The binder covers a mostly helical face of its target, near the end of the chain. Two target helices supply a broad greasy patch, a short loop beside them offers acidic side chains and exposed backbone, and basic residues dot the rim. The target is a DUF2240 domain-containing protein, DUF being the standard label for a domain of unknown function. Every structure and every binding effect described here is a computer prediction; nothing has been measured at the bench.

Target sequence: MDDLRRAIALLFRRKGREELDEKEFVLSASMDLRWFPPREAQRLLQIALEAKLLESRDGSIRPTFDVASVDVPRTFTPGPEILQVPTEAQHDVFRGLVDAIVAATKADRRTVVAGINGIQERMDIELEVAALLAARKAGVDVAPFLGRVKARLGIP

Starting binder, an 85-residue minibinder: SLRTLADLLAILAHQAVKLLASGAPNEREQFAARIEAAADVIGAMLRFPGGEETVREVLSKLTGPHGQRVKRALERAMERERRKQ

Two binder helices do the work. On helix 1, L8, I11 and L12 sit against the target's L132, V129, V149, I155 and L133, while T4 touches A143 and L146. Polar residues flank this greasy stripe: D7 forms a salt bridge with the target's K150, K18 forms another with E126, H14 lies over L153 and I155, and Q15 hydrogen-bonds to the backbone of E126. On helix 2, Q30 and R34 meet the loop around the target's M123, D124 and I125, A37 rests on L133, and D40 pairs with R136. This starting binder is the first reference; a mutant replaces it only if predicted to bind better.

The first mutant carries D7W, near the start of helix 1. If we introduce this substitution, what we will see is much looser predicted binding, so the reference stays. D7 touches the target's L146 and K150 and forms a salt bridge with K150. W7 still reaches both and adds G147, but the salt bridge goes, and the binder's I11 loses its contact with K150. A likely reason is that the large aromatic ring is too bulky for this spot.

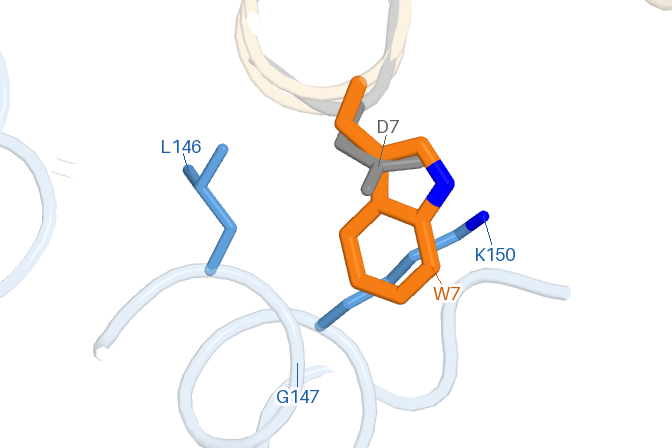
Close-up of D7W, with the old side chain gray, the new one orange and the target's L146, G147 and K150 blue. Dashes in these pictures mark polar contacts in a single prediction; only those that persist from model to model count as bonds in the text.

The next substitution is A24S, in the loop between the two binder helices. The A24S variant is predicted to show stronger binding than the reference, and it becomes the new reference. A24 has no steady contact with the target, and S24 only grazes the target's D124. Serine is small and polar, which suits an exposed spot beside an acidic residue, but so slight a contact does not really explain the predicted gain.

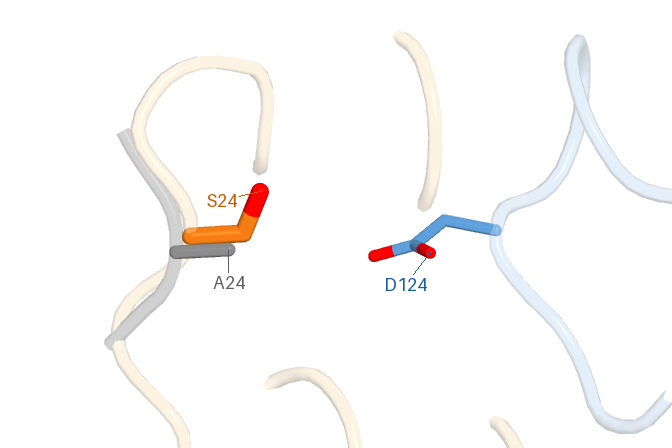
Close-up of A24S, with the target's D124.

With S24 in place, the next mutant is H14N, on helix 1. The binding call is weakened relative to the reference, again a prediction, and the substitution is dropped. H14 covers the target's L153 and I155; N14 keeps only I155. Elsewhere, the binder's K18 loses its salt bridge with the target's E126. Asparagine is smaller than histidine and lacks its ring, so it probably covers this nonpolar corner less well.

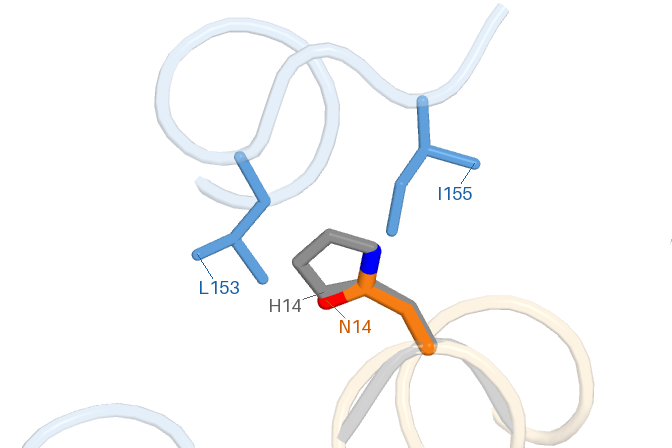
Close-up of H14N, with the target's L153 and I155.

D40Q comes next, on helix 2. In summary, it is a predicted setback, and D40 is kept. D40 forms a salt bridge with the target's R136, whereas Q40 hardly meets that arginine at all. Glutamine is polar but uncharged, so it cannot replace the ionic pair; that loss is the likeliest reason for the weaker prediction.

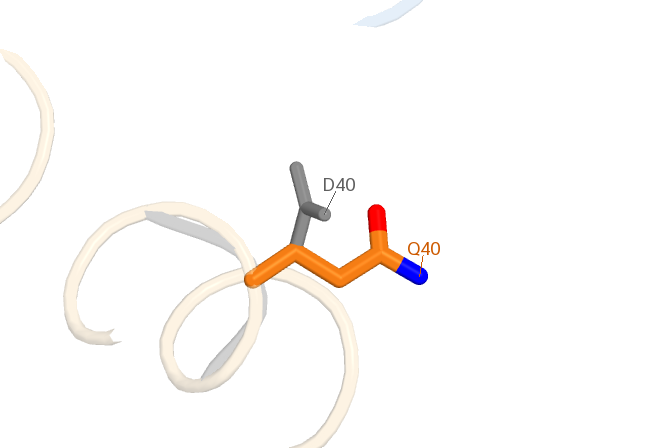
Close-up of D40Q, with the old binder laid onto the new pose; no target residue is close enough to be drawn.

Also on helix 2, R34I swaps a long, positively charged side chain for a greasy, branched one. In the presence of R34I, predicted binding to the target appears greatly enhanced, and the mutant becomes the reference, now carrying S24 and I34. R34 hydrogen-bonds to the target's backbone at M123 and D124 and touches M123 and I125. I34 gives up the hydrogen bonds but keeps both side-chain neighbors, while the binder's L19 now meets D124 and its A33 meets M123. One inference is that a full positive charge is poorly suited to a spot bordered by methionine and isoleucine.

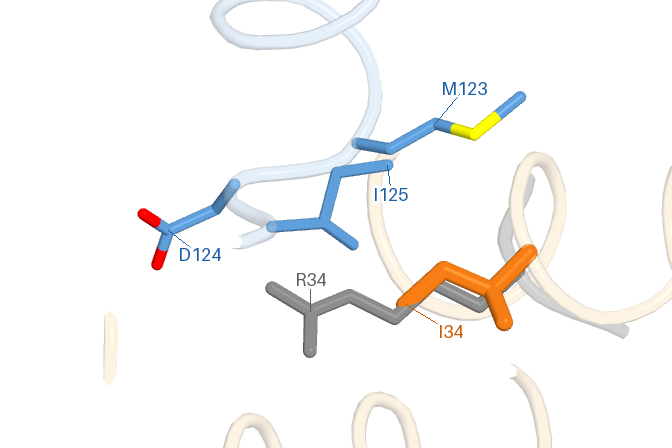
Close-up of R34I, with the target's M123, D124 and I125.

L12K places a charge in the middle of helix 1's greasy stripe. If we introduce it, what we will see is much looser predicted binding, and L12 stays. L12 rests against the target's L133. For K12 the model offers no trustworthy placement, so its contacts cannot be read. The probable reason is simple polarity: a charged lysine is a poor match for a nonpolar surface.

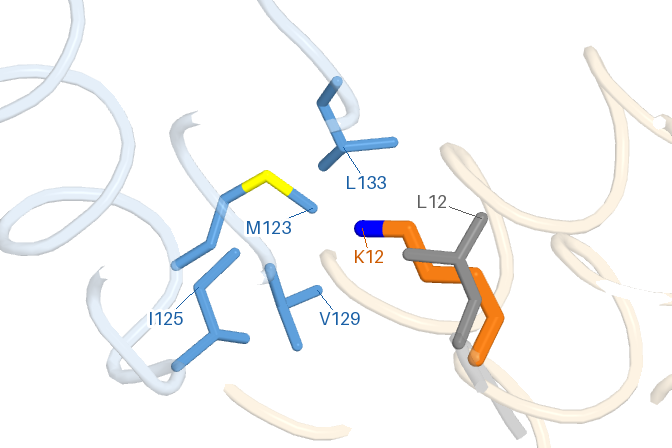
Close-up of L12K, with the target's M123, I125, V129 and L133.

A37V enlarges a small side chain on helix 2. The variant will presumably show predicted binding on par with the reference, which is left unchanged. A37 touches the target's L133; V37 touches L133 and M123. The binder's Q30 also gains a hydrogen bond to the target's backbone at E121, but A33 loses its contact with M123 and D40 its salt bridge with R136. These gains and losses may roughly cancel.

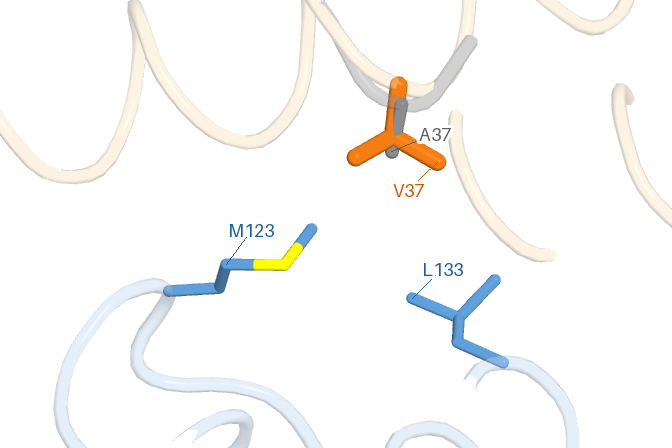
Close-up of A37V, with the target's M123 and L133.

I34Q revisits the position that now holds isoleucine, making it polar but uncharged. The binding call is unchanged relative to the reference, as far as the prediction can tell, and I34 remains. Both side chains touch the target's M123 and I125, and Q34 adds a hydrogen bond to the backbone of M123. Position 34 thus seems to accept either a greasy or a neutral polar residue, which suggests that losing arginine's charge matters more than gaining greasiness.

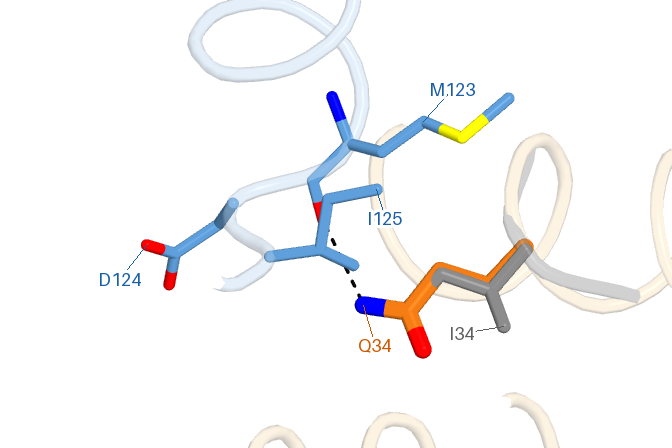
Close-up of I34Q, with the target's M123, D124 and I125.

K18E reverses a charge near the end of helix 1. In summary, it is a neutral change by prediction, and K18 is retained. K18 forms a salt bridge with the target's E126. E18 has the wrong charge for that partner and makes only a marginal contact with the target's R39. Since the predicted binding holds, the K18 salt bridge probably contributes little on its own.

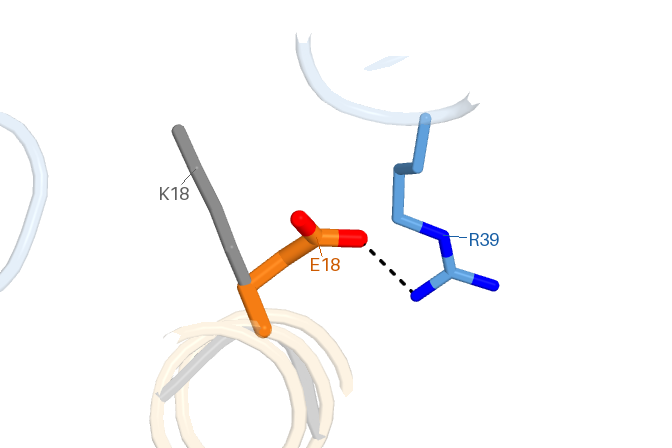
Close-up of K18E, with the old binder laid onto the new pose and the target's R39.

D40E lengthens the acid at position 40 by one carbon. In the presence of D40E, predicted binding appears unaffected, and the reference keeps D40. Both acids form a salt bridge with the target's R136, and with E40 the binder's Q30 also hydrogen-bonds to the backbone of E121. Beside the weaker D40Q prediction, this suggests that the negative charge matters here more than the exact length of the side chain.

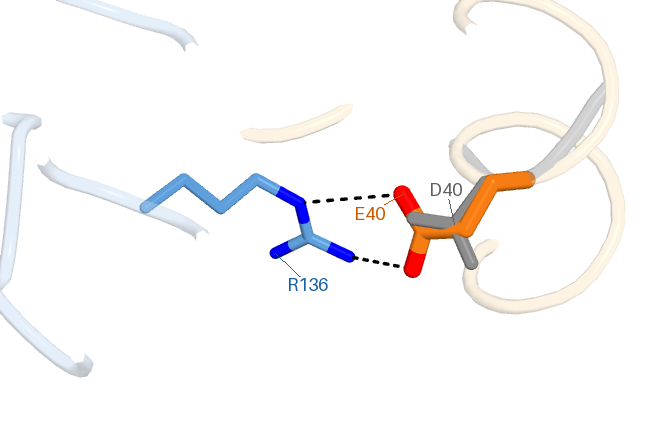
Close-up of D40E, with the target's R136.

D7Q returns to the start of helix 1 with a neutral side chain. If we introduce it, what we will see is steady predicted binding, and D7 stays. Q7 still touches the target's L146 and K150 but cannot form the salt bridge, and the binder's H14 loses L153. The ionic pair with K150 therefore looks dispensable, which supports bulk, rather than lost charge, as the trouble with tryptophan.

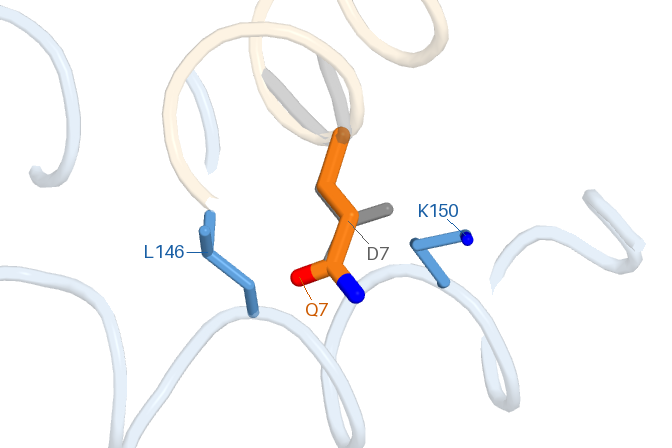
Close-up of D7Q, with the target's L146 and K150.

Q30N shortens a polar side chain on helix 2 while keeping its amide. The variant will presumably show predicted binding on par with the reference, so Q30 is kept. Q30 touches the target's M123 and D124. N30 touches the same pair and adds a hydrogen bond to the backbone of R122. That extra bond brings no visible benefit in the prediction, and the contacts do not say why.

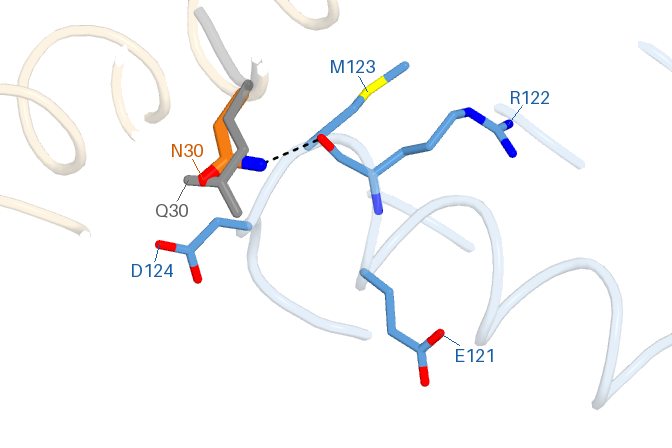
Close-up of Q30N, with the target's E121, R122, M123 and D124.

D7E keeps the acid at position 7 but makes it longer. The binding call is unchanged relative to the reference, once more a prediction, and D7 remains. E7 touches the target's L146 and K150, yet the modelled salt bridge with K150 is gone, and the binder's H14 again loses L153. Even with a negative charge present, then, the pairing is not assured, and its absence seems to cost little.

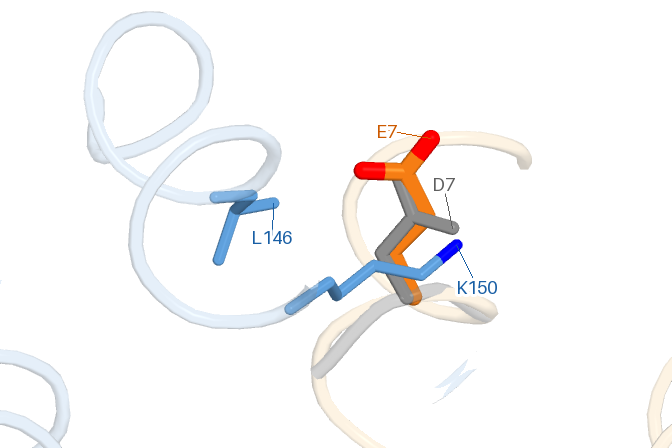
Close-up of D7E, with the target's L146 and K150.

A33L puts a larger greasy side chain on helix 2. In summary, it is another neutral change by prediction, and A33 stays. Alanine and leucine both touch the target's R122 and M123. The added bulk is evidently tolerated, but it reaches no new target residue, which may be why nothing is gained.

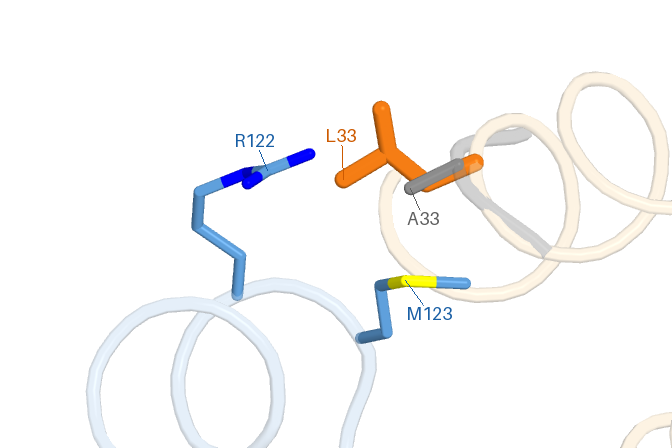
Close-up of A33L, with the target's R122 and M123.

L12M exchanges one nonpolar side chain for another in the greasy stripe. In the presence of L12M, predicted binding appears unaffected, and L12 is kept. M12 still rests against the target's L133, and the binder's Q30 gains a hydrogen bond to the backbone of E121. Set against L12K, this fits a position that needs a greasy side chain but not leucine in particular.

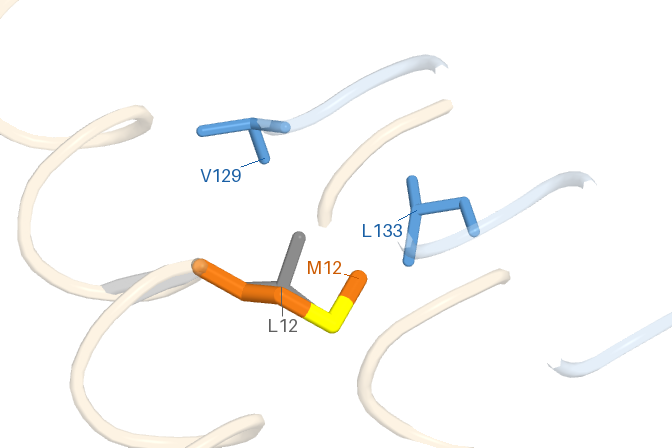
Close-up of L12M, with the target's V129 and L133.

Q30M replaces a polar side chain with a greasy one of similar length. If we introduce it, what we will see is steady predicted binding, and Q30 remains. M30 touches the target's M123 and D124, just as Q30 does. With one nonpolar neighbor and one acidic one, the site plausibly accommodates either character.

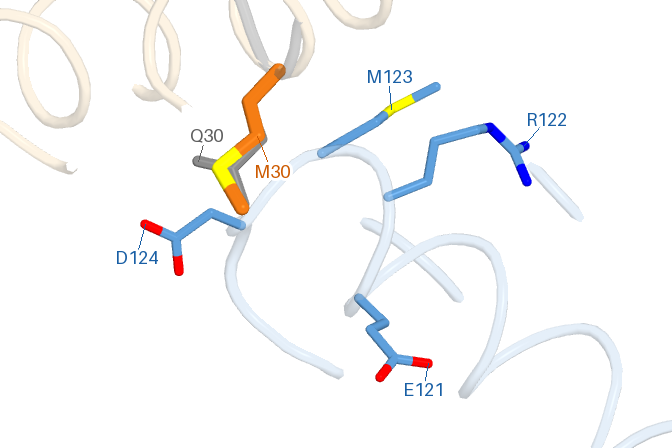
Close-up of Q30M, with the target's E121, R122, M123 and D124.

D7G removes the side chain at position 7 altogether. The variant will presumably show predicted binding on par with the reference, and D7 stays in place. G7 only skims the target's L146 and K150, the salt bridge vanishes, and the binder's H14 loses L153. With almost nothing left at this position and no predicted penalty, D7 appears to add little to the modelled binding.

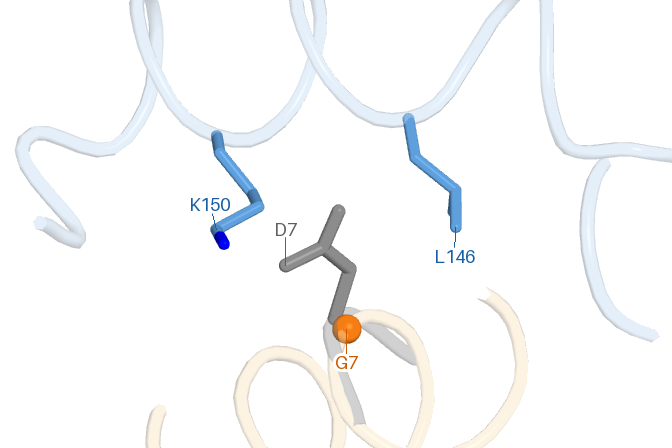
Close-up of D7G, with the target's L146 and K150.

The best design is therefore the reference carrying A24S and R34I, predicted to bind far better than the starting binder.

Final binder sequence: SLRTLADLLAILAHQAVKLLASGSPNEREQFAAIIEAAADVIGAMLRFPGGEETVREVLSKLTGPHGQRVKRALERAMERERRKQ

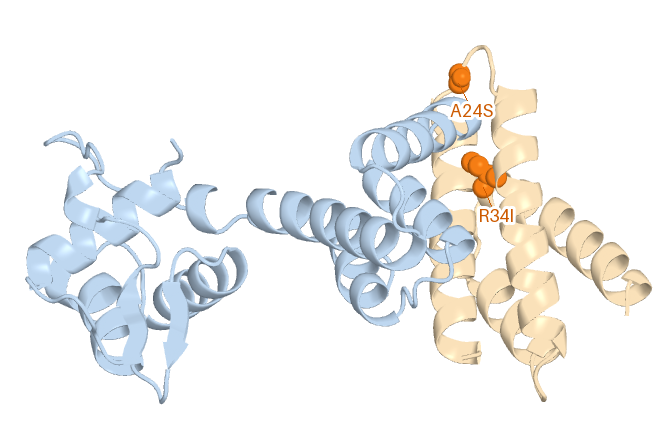
The whole final complex, with the target pale blue, the binder pale orange and the side chains that differ from the start, S24 and I34, as orange spheres.

What this target seems to want, as far as the predictions go, is a greasy stripe on helix 1 facing its own nonpolar helices. Position 12 favors leucine or methionine against L133 and should not carry lysine's charge. L8 and I11 make similar contacts but were never varied, so their importance is only inferred. Histidine is favored over asparagine at position 14, although the lost contact with L153 cannot be the whole story, because the smaller changes at position 7 also lose it without a predicted cost.

On helix 2, position 34 favors a neutral side chain, isoleucine or glutamine, over arginine beside M123 and I125. Position 40 favors an acid facing R136, with some doubt, since A37V loses that salt bridge and is still predicted to hold. Positions 30, 33 and 37 tolerate the changes tried. So do position 18, even with its charge reversed, and position 7, provided tryptophan is avoided. Serine at position 24 is favored for reasons the contacts leave open. The broader lesson is that counting hydrogen bonds and salt bridges is a poor guide here: R34I gives up two backbone hydrogen bonds and yields the largest predicted gain.